# Sequence changes in a nanobody against an archaeal winged helix-turn-helix protein

The target was an ArnR1-like winged helix-turn-helix domain-containing protein from a Candidatus Bathyarchaeota archaeon. The sequence used may represent a single domain.

Target sequence: MRCFEENAGRVKTLRKHKRCCLKIMADILSVLTTRKNVRKTHIMYGANLSYTLLNRYLDEALNANLIRQNHDGYYKITSKGISFLNTYDSYIKKKEQVKEKIMEMNNKKSELQHLLSPQDI

Starting nanobody (VHH) sequence: QVQLVESGGGLVQPGGSLRLSCVDSRSLFKDAIHNWYRQAPGKERELVAALNITGDPFYADSVKGRFTISRDNAKNTVYLQMRDLKPEDTAVYYCNLLPIKRLGDTPWGQGTQVTVSS

In silico complex, binder last:
């Protein structure tokens, strides 16, 4: 699975508001853990996706065996999908820890820059 | 503050049974996926069983038919019933909860040791 930079041709205002593909997949899988008899419309609204983007991510999830579709048309999460959600949780934890370390490093950099400042005479 | 306490491990002969318990006093108990992991020496931690919010269980292929995950909401406790234990089941077993609405940080407990040897 590969993260895409554009959301299915829709114009986006800021890159900062764009969800990562891993987050989108986690949102889809989360819907499948909270209720039974899940259909496309439940996933579309629960994961806040356009119909085009939903179909693309559902195809990716099916191909990766993160989800399966039963004979009755309902979507189910697989054991691999559960592993994806747990790994994503760990990834978010690590990502926040890295952000904190970058802030600490930047604070030290700023302190060094201040120490290099000449004193007023 | 996370308070996950695993218990019920021990030494058992092949073919024996153990029941692991995981107690969580947090208010997220019923709104989370409940997981059991294990880690053998020199191996990566692996997911053994999970119970989603709707109560559907999931199992690793290596333990299907032998292990059963369950929960008791009144006691904030998740169980892993292990039957027909094999030497390859020897590991430290950990529980955690995955709060679906607040992904990002469930610390690991110390785990409970399970040793299967004759």
């Amino acid at each position: 699975m590969r993260c895409f930079e554009e959301n299915a041709g829709r114009v986006k205002t800021l890159r900062k508001h764009k969800r990562c593909c891993l987050k989108i997949m986690a949102d889809i899988l989360s819907v499948l853990t909270t209720r039974k008899n899940v259909r496309k419309t439940h996933i579309m609204y629960g994961a806040n996706l356009s119909y085009t983007l939903l179909n693309r991510y559902l195809d990716e999830a099916l191909n990766a065996n993160l989800i399966r579709q039963n004979h009755d048309g309902y979507y189910k999460i697989t054991s691999k999908g559960i592993s994806f959600l747990n790994t994503y949780d760990s990834y978010i934890k690590k990502k926040e820890q890295v952000k904190e370390k970058i802030m600490e490093m930047n604070n030290k950099k700023s302190e060094l820059q201040h120490l290099l400042s000449p004193q007023d005479i | 503050q996370v308070q996950l306490v695993e218990s019920g491990g021990g030494l058992v002969q092949p073919g024996g049974s153990l029941r692991l318990s995981c107690v969580d006093s947090r208010s997220l108990f019923k709104d989370a996926i409940h997981n059991w992991y294990r880690q053998a020496p020199g191996k990566e931690r692996e997911l053994v069983a999970a119970l989603n919010i709707t109560g559907d269980p999931f199992y690793a292929d290596s333990v299907k038919g032998r292990f059963t995950i369950s929960r008791d909401n009144a006691k904030n406790t998740v169980y892993l019933q292990m039957r027909d234990l094999k030497p390859e089941d020897t590991a430290v077993y950990y529980c955690n909860l995955l709060p679906i609405k607040r992904l990002g940080d469930t610390p690991w407990g110390q785990g409970t040791q399970v040793t299967v040897s004759s």

The site on the target comprised helical surfaces from Ala26 to Thr34 and from Ser79 to Lys93, the strand residues Lys76 and Ile77, and the loop residues Arg35, Lys36 and Thr78. All structures and effects on binding were computed, and none was tested experimentally.

Each mutant was made from the running best, initially the starting design, and compared with it. Target residues are identified as such below, and all others belong to the nanobody.

## Ile53Thr/Leu103Gln

Ile53 in CDR2 rested against target Thr34, and Leu103 in CDR3 against target Tyr88. With both made polar, the nanobody was predicted to bind more weakly, and the changes were dropped. Thr53 hydrogen-bonded to the backbone of target Thr33, but Gln103 found no stable partner and Gly104 lost its backbone hydrogen bond to target Asp89. The new bond may not have offset this disturbance of CDR3.

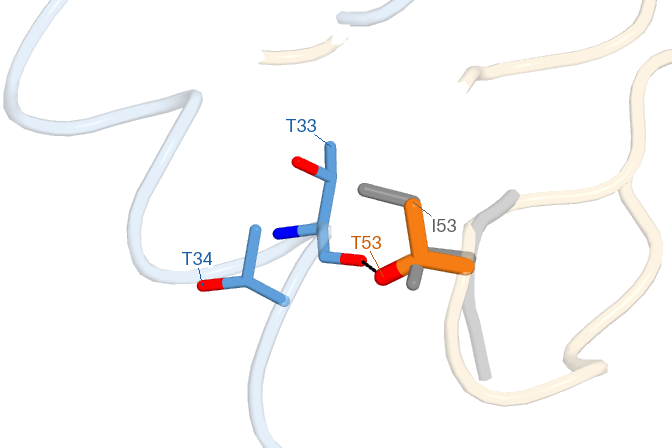
Ile53Thr beside target Thr33 and Thr34, with the old side chain in gray, the new one in orange and target residues in blue. Only one of the repeated predictions is pictured each time, with dashes for its possible hydrogen bonds; the text counts only contacts that most of the models share.

## Asn35Leu/Thr54Trp/Phe58Ser

Asn35 in CDR1 hydrogen-bonded to target Asn86. In CDR2, Thr54 lay against target Thr34, Arg35 and Lys36, while Phe58 covered target Ile77, Thr78, Ser79 and Ile82. The predicted effect was strongly negative, and the mutant was discarded. It could not be placed reliably on the target, so a lost hydrogen bond, crowding by tryptophan and lost aromatic packing all remained possible causes.

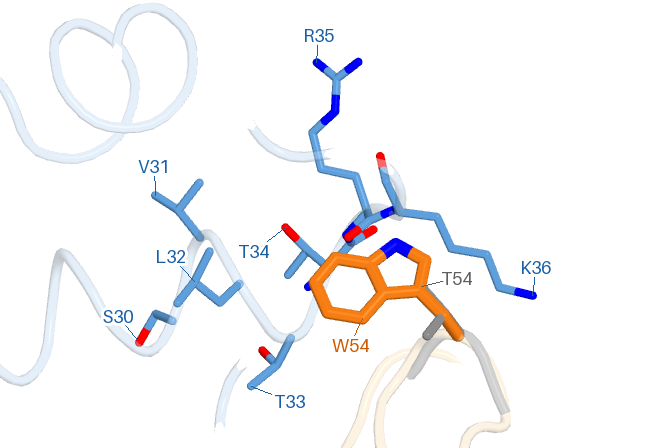
Thr54Trp, with the mutant laid onto the earlier pose, near target Ser30 through Lys36.

## Leu98Arg/Gly104Tyr

In CDR3, Leu98 contacted target Leu85, Asn86 and Asp89, and the Gly104 backbone hydrogen-bonded to that same aspartate. This mutant was predicted to bind far more weakly and was not kept. Its pose was uncertain, but either larger side chain could have been hard to accommodate against the helix.

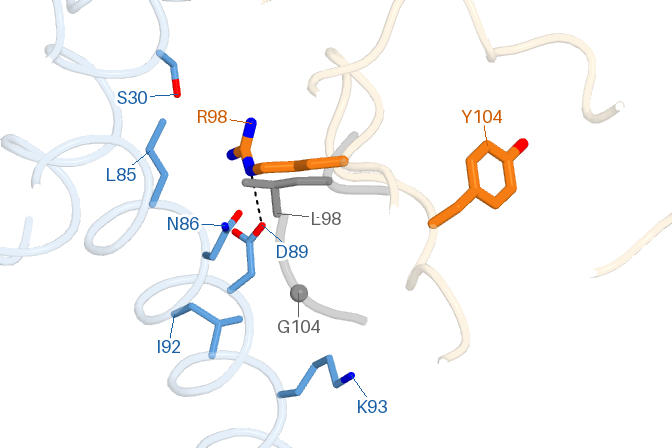
Leu98Arg/Gly104Tyr with target Ser30, Leu85, Asn86, Asp89, Ile92 and Lys93.

## Asn35Tyr

Asn35, a hydrogen-bond partner of target Asn86, was changed on its own. A large negative effect was predicted, leaving the starting design as the running best. No reliable pose emerged. The aromatic ring was probably too large to reproduce the short amide's hydrogen bond.

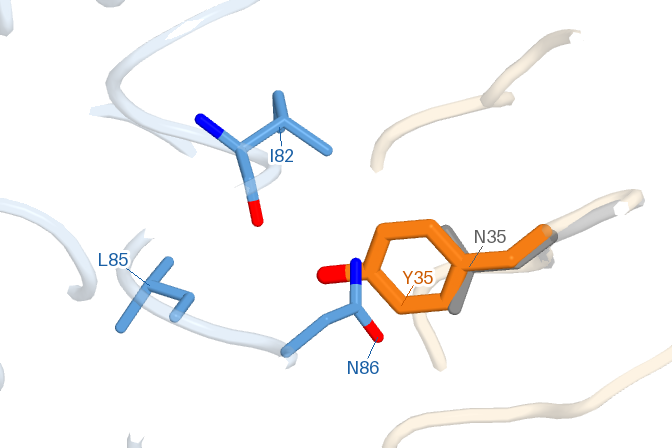
Asn35Tyr, superimposed on the earlier pose, near target Ile82, Leu85 and Asn86.

## Leu103Val

Leu103, which touched target Tyr88, was shortened to valine. Predicted binding was essentially unchanged, and leucine stayed. Val103 made no lasting contact, and Tyr37 and Gly104 lost their hydrogen bonds to the target. A new salt bridge between Arg102 and target Asp89 may have compensated.

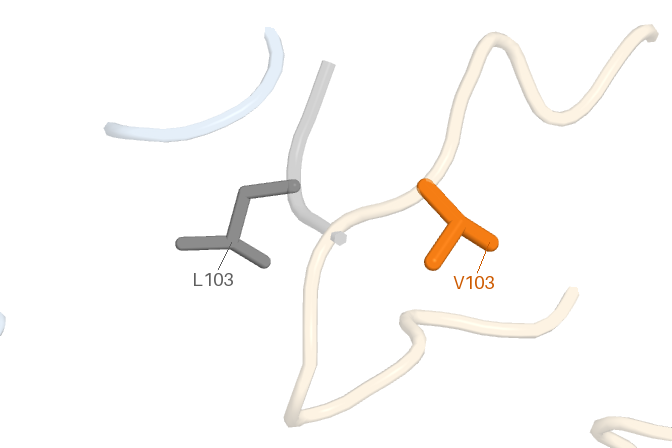
Leu103Val, with the old binder laid onto the new pose and no target residue close enough to draw.

## Leu103Phe

The same leucine beside target Tyr88 was replaced with an aromatic residue. The mutant was predicted to bind more tightly and became the running best. Phe103 retained contact with target Tyr88 and also reached target Ala26, Leu85, Asp89 and Ile92, while Asn52 settled against target Thr33. The ring probably filled a largely nonpolar patch between the helices that leucine, valine and glutamine could not span.

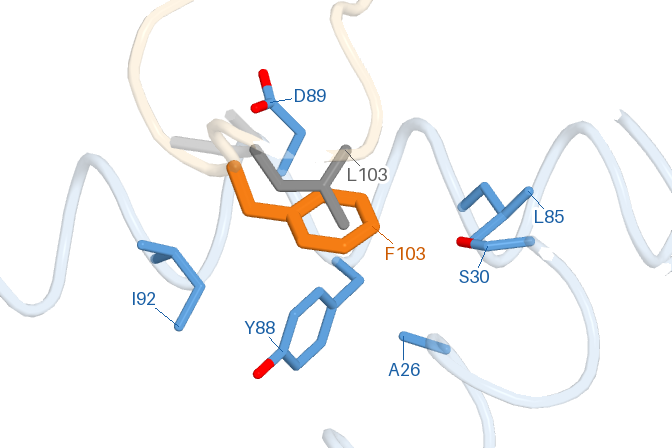
Leu103Phe among target Ala26, Ser30, Leu85, Tyr88, Asp89 and Ile92.

## Ile53Pro/Phe58His/Asp105Asn

In the running best, Ile53 touched target Thr34 and shared a backbone hydrogen bond with target Thr33. Phe58 lay on target Ile77, Thr78 and Ile82, and Asp105 in CDR3 grazed target Asp89. The predicted effect was positive, and all three changes were carried forward.

Pro53 rested on target Thr33, His58 met target Ile77, Ser79 and Ile82, and Asn105 remained peripheral. Asp56 moved its salt bridge from target Lys36 to target Lys76, and Lys101 reached target Ser30 and Gly46. Proline may have stiffened CDR2 and asparagine may have eased repulsion from target Asp89, but no change was tested alone.

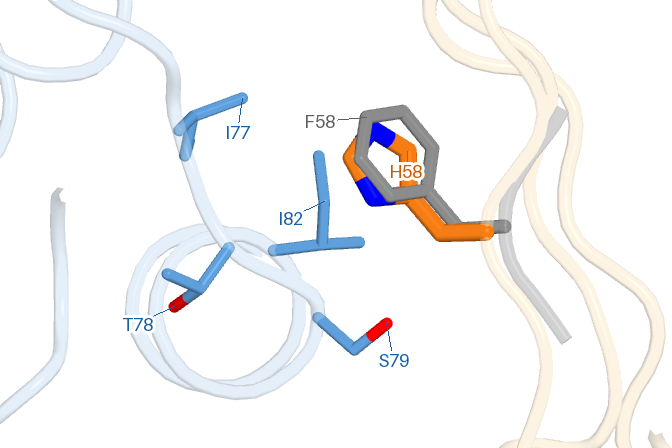
Phe58His beside target Ile77, Thr78, Ser79 and Ile82.

## Ile33Gly/Gly104Arg

Ile33 in CDR1 contacted target Thr33, and Gly104 made its backbone hydrogen bond to target Asp89. The predicted effect was neutral, so neither change was adopted. Neither new residue held a steady contact, and Leu98 shifted to target Thr33. Pro99 took its place on target Asn86 and Asp89, suggesting that CDR3 compensated by rearranging.

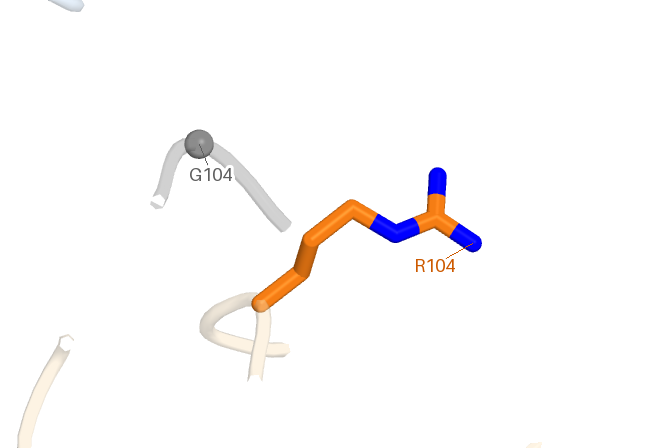
Gly104Arg, with the old binder laid onto the new pose and no target residue within drawing distance.

## Ile100Leu

Ile100 in CDR3, then against target Thr34, was exchanged for its isomer. The mutant was predicted to bind about as well and was set aside. Leu100 touched target Ser30 instead, while Lys101 lost its contacts with target Ser30 and Gly46, apparently an even trade.

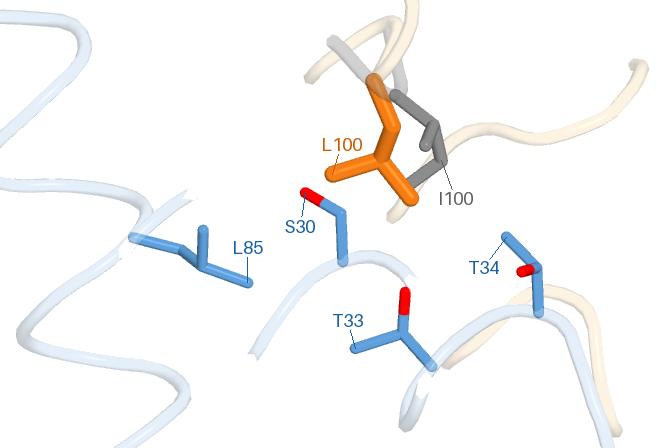
Ile100Leu near target Ser30, Thr33, Thr34 and Leu85.

## Pro99Asn/Ile100Val

Pro99 had no stable target contact, whereas its neighbor Ile100 touched target Thr34. Together the changes had a positive predicted effect, giving a new running best. Asn99 also lacked a stable partner, Val100 met target Ser30, and Lys101 lost its contacts. Because Ile100Leu had produced the same pattern, the contacts did not explain the gain. A more favorable loop conformation was one possibility.

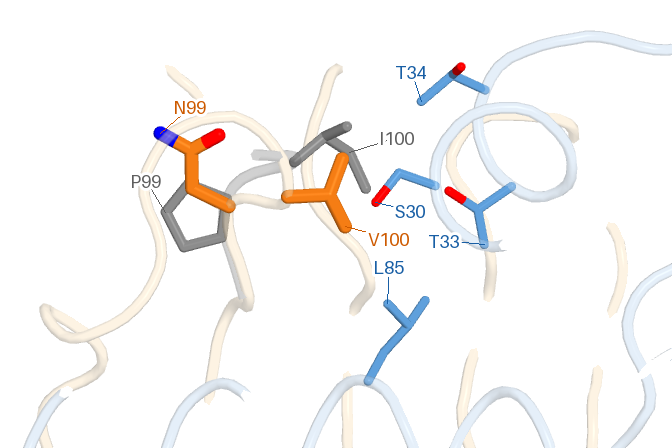
Pro99Asn/Ile100Val near target Ser30, Thr33, Thr34 and Leu85.

## Thr54Gly/Leu98Gly

Thr54 lay along target Thr34, Arg35 and Lys36, and Leu98 along target Leu85, Asn86 and Asp89. Without these side chains, the nanobody was predicted to bind much more weakly, so both were retained. Gly54 formed a backbone hydrogen bond with target Thr33, and Asn99 bonded to target Ser30 and Asp89. However, Gly98 scarcely reached the helix, and Tyr37, Val100 and Phe103 each lost some packing. The added hydrogen bonds apparently could not replace close side-chain fit.

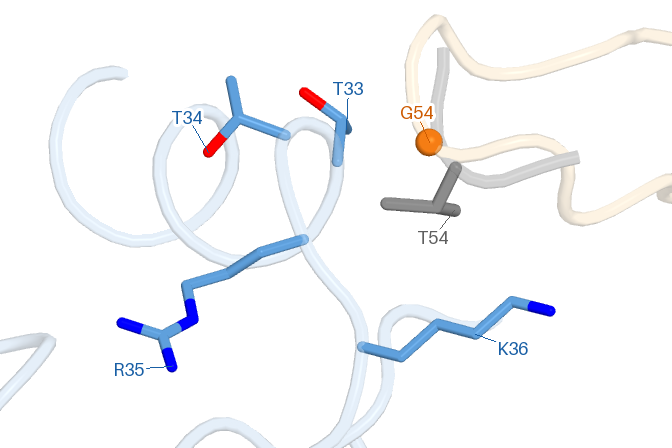
Thr54Gly beside target Thr33, Thr34, Arg35 and Lys36.

## His58Asn/Gly104Arg

His58 covered target Ile77, Thr78, Ser79 and Ile82, and the Gly104 backbone bonded to target Asp89. The predicted effect was negative, and the running best stood. Arg104 preserved the backbone bond. Asn58 gained a bond to the backbone of target Ser79 but no longer reached target Ile77 or Thr78. Losing the ring may have mattered, although Phe103 also parted from target Ile92, and Thr106 lost its hydrogen bond to target Asp89.

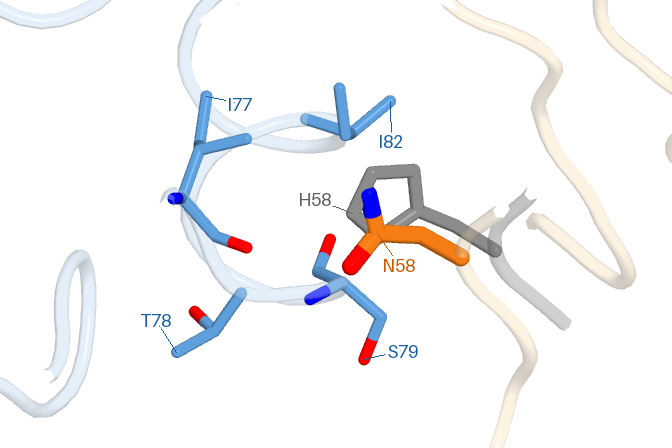
His58Asn with target Ile77, Thr78, Ser79 and Ile82.

## Ile33Val

Ile33, resting on target Thr33, was shortened by one carbon. No appreciable effect on binding was predicted, and isoleucine was kept. Val33 maintained the contact, suggesting that the extra carbon contributed little, although His58 slipped from target Thr78.

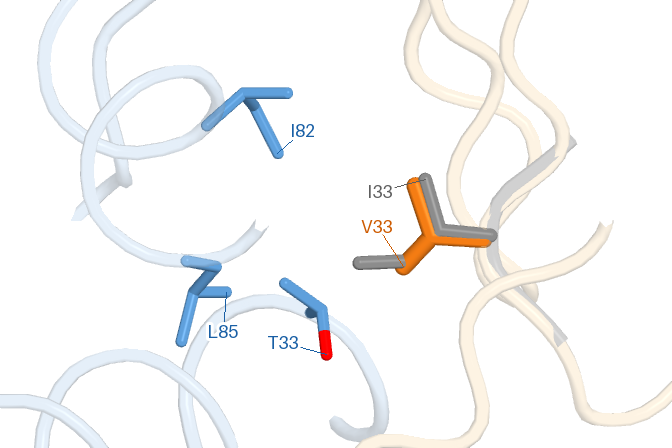
Ile33Val near target Thr33, Ile82 and Leu85.

## Asn52Gly/Tyr59Lys/Asn105Asp

In CDR2, Asn52 contacted target Thr33 and Tyr59 brushed target Ser79, while Asn105 in CDR3 just reached target Asp89. The triple mutant was predicted to bind more weakly and was dropped. Gly52 had no steady contact, Lys59 and Asp105 stayed marginal, and the salt bridge from Asp56 to target Lys76 disappeared. A looser CDR2 or renewed charge repulsion near target Asp89 could have been responsible.

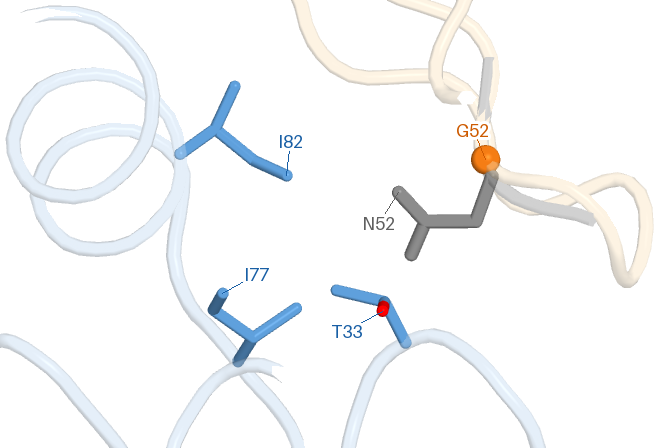
Asn52Gly with target Thr33, Ile77 and Ile82.

## Thr54Tyr/His58Val/Gly104Tyr

Thr54 adjoined target Thr34 through Lys36, His58 covered target Ile77 through Ser79 and Ile82, and Gly104 bonded to target Asp89. Their replacement had a strongly negative predicted effect and was not carried forward. Tyr54 shifted from target Lys36 toward target Thr33, Val58 missed both isoleucines, and Tyr104 lost the backbone bond. Phe103 also withdrew from target Asp89 and Ile92, so the changes together probably displaced both loops.

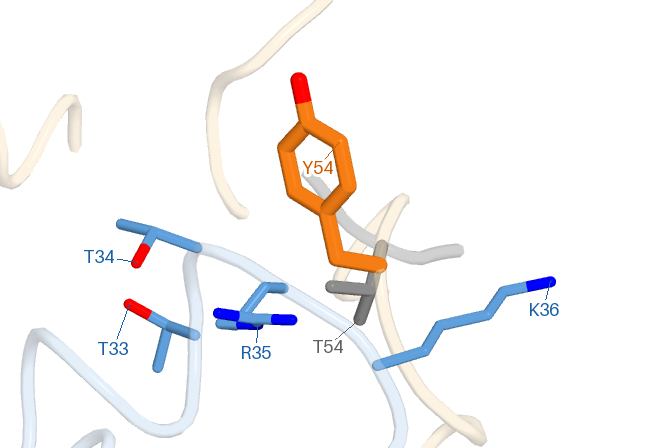
Thr54Tyr beside target Thr33, Thr34, Arg35 and Lys36.

## Asn52Leu/Lys101Arg

Asn52 touched target Thr33, while Lys101 had no steady partner. Predicted binding stayed about the same, as did the running best. Leu52 preserved the contact and, along with Ala50, reached target Ile82, whereas Arg101 remained unengaged. The extra nonpolar contact seemed to offer little net benefit.

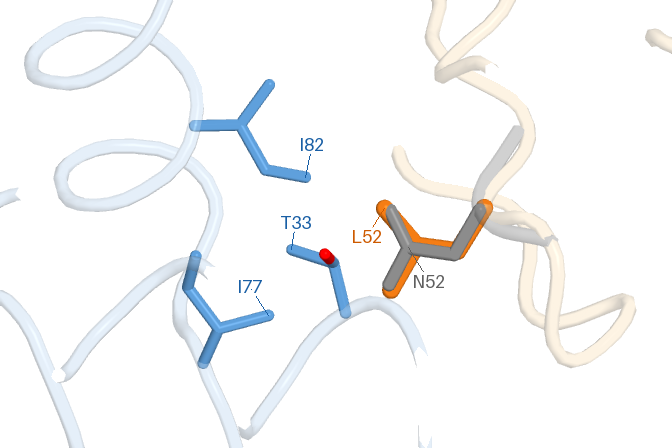
Asn52Leu near target Thr33, Ile77 and Ile82.

## His58Ile/Thr106Tyr

His58 lay across target Ile77, Thr78, Ser79 and Ile82, and Thr106 in CDR3 hydrogen-bonded to target Asp89. This mutant was predicted to bind more weakly and was not adopted. Ile58 kept only target Ser79 and Ile82, Tyr106 merely skimmed target Asp89 and Lys93, and Asp56 lost its salt bridge. Reduced coverage of the strand and lost polar bonds were both plausible causes.

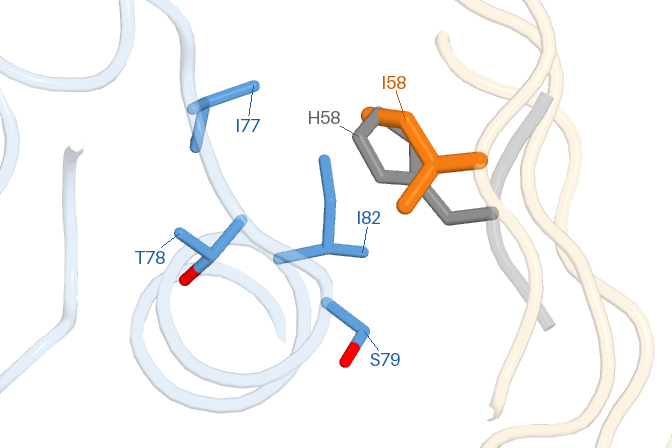
His58Ile beside target Ile77, Thr78, Ser79 and Ile82.

## Ile53Pro/Phe58His/Pro99Asn/Ile100Val/Leu103Phe/Asp105Asn

The overall best design carried these six accumulated changes. It was predicted to bind far more tightly than the starting nanobody, and its interface was modeled with confidence.

Final sequence: QVQLVESGGGLVQPGGSLRLSCVDSRSLFKDAIHNWYRQAPGKERELVAALNPTGDPHYADSVKGRFTISRDNAKNTVYLQMRDLKPEDTAVYYCNLLNVKRFGNTPWGQGTQVTVSS

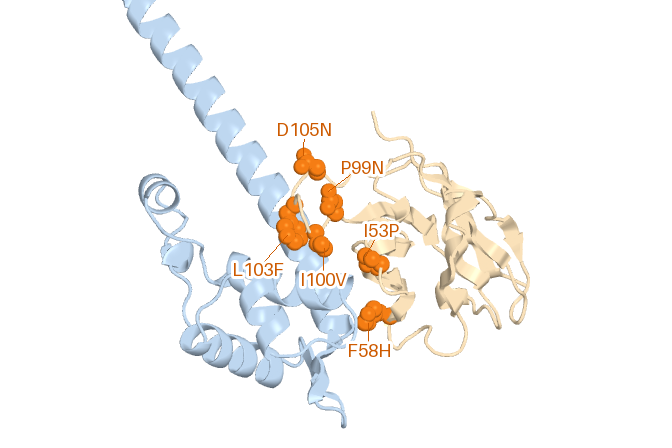
The final complex, with the target in pale blue, the nanobody in pale orange and side chains that differ from the start as orange spheres.

Against the target helices, the predictions favored phenylalanine at nanobody position 103, the only change shown to help on its own, alongside nonpolar Leu98 and Val100. Polar partners accompanied this packing: Asn35 and framework Tyr37 for target Asn86, and Thr106 and the Gly104 backbone for target Asp89. In CDR2, the favored arrangement placed Pro53 on target Thr33, compact Thr54 beside target Thr34 through Lys36, acidic Asp56 opposite target Lys76, and a ring at position 58 across target Ile77 and Ile82. Nanobody positions 33, 100 and 101 appeared more tolerant.

The predictions argued most directly against tyrosine at nanobody position 35. On the less certain evidence of combined changes, they also disfavored glycine or large aromatics at 54, glycine or arginine at 98, removal of the ring at 58, tyrosine at 104 or 106, and a negative charge at 105.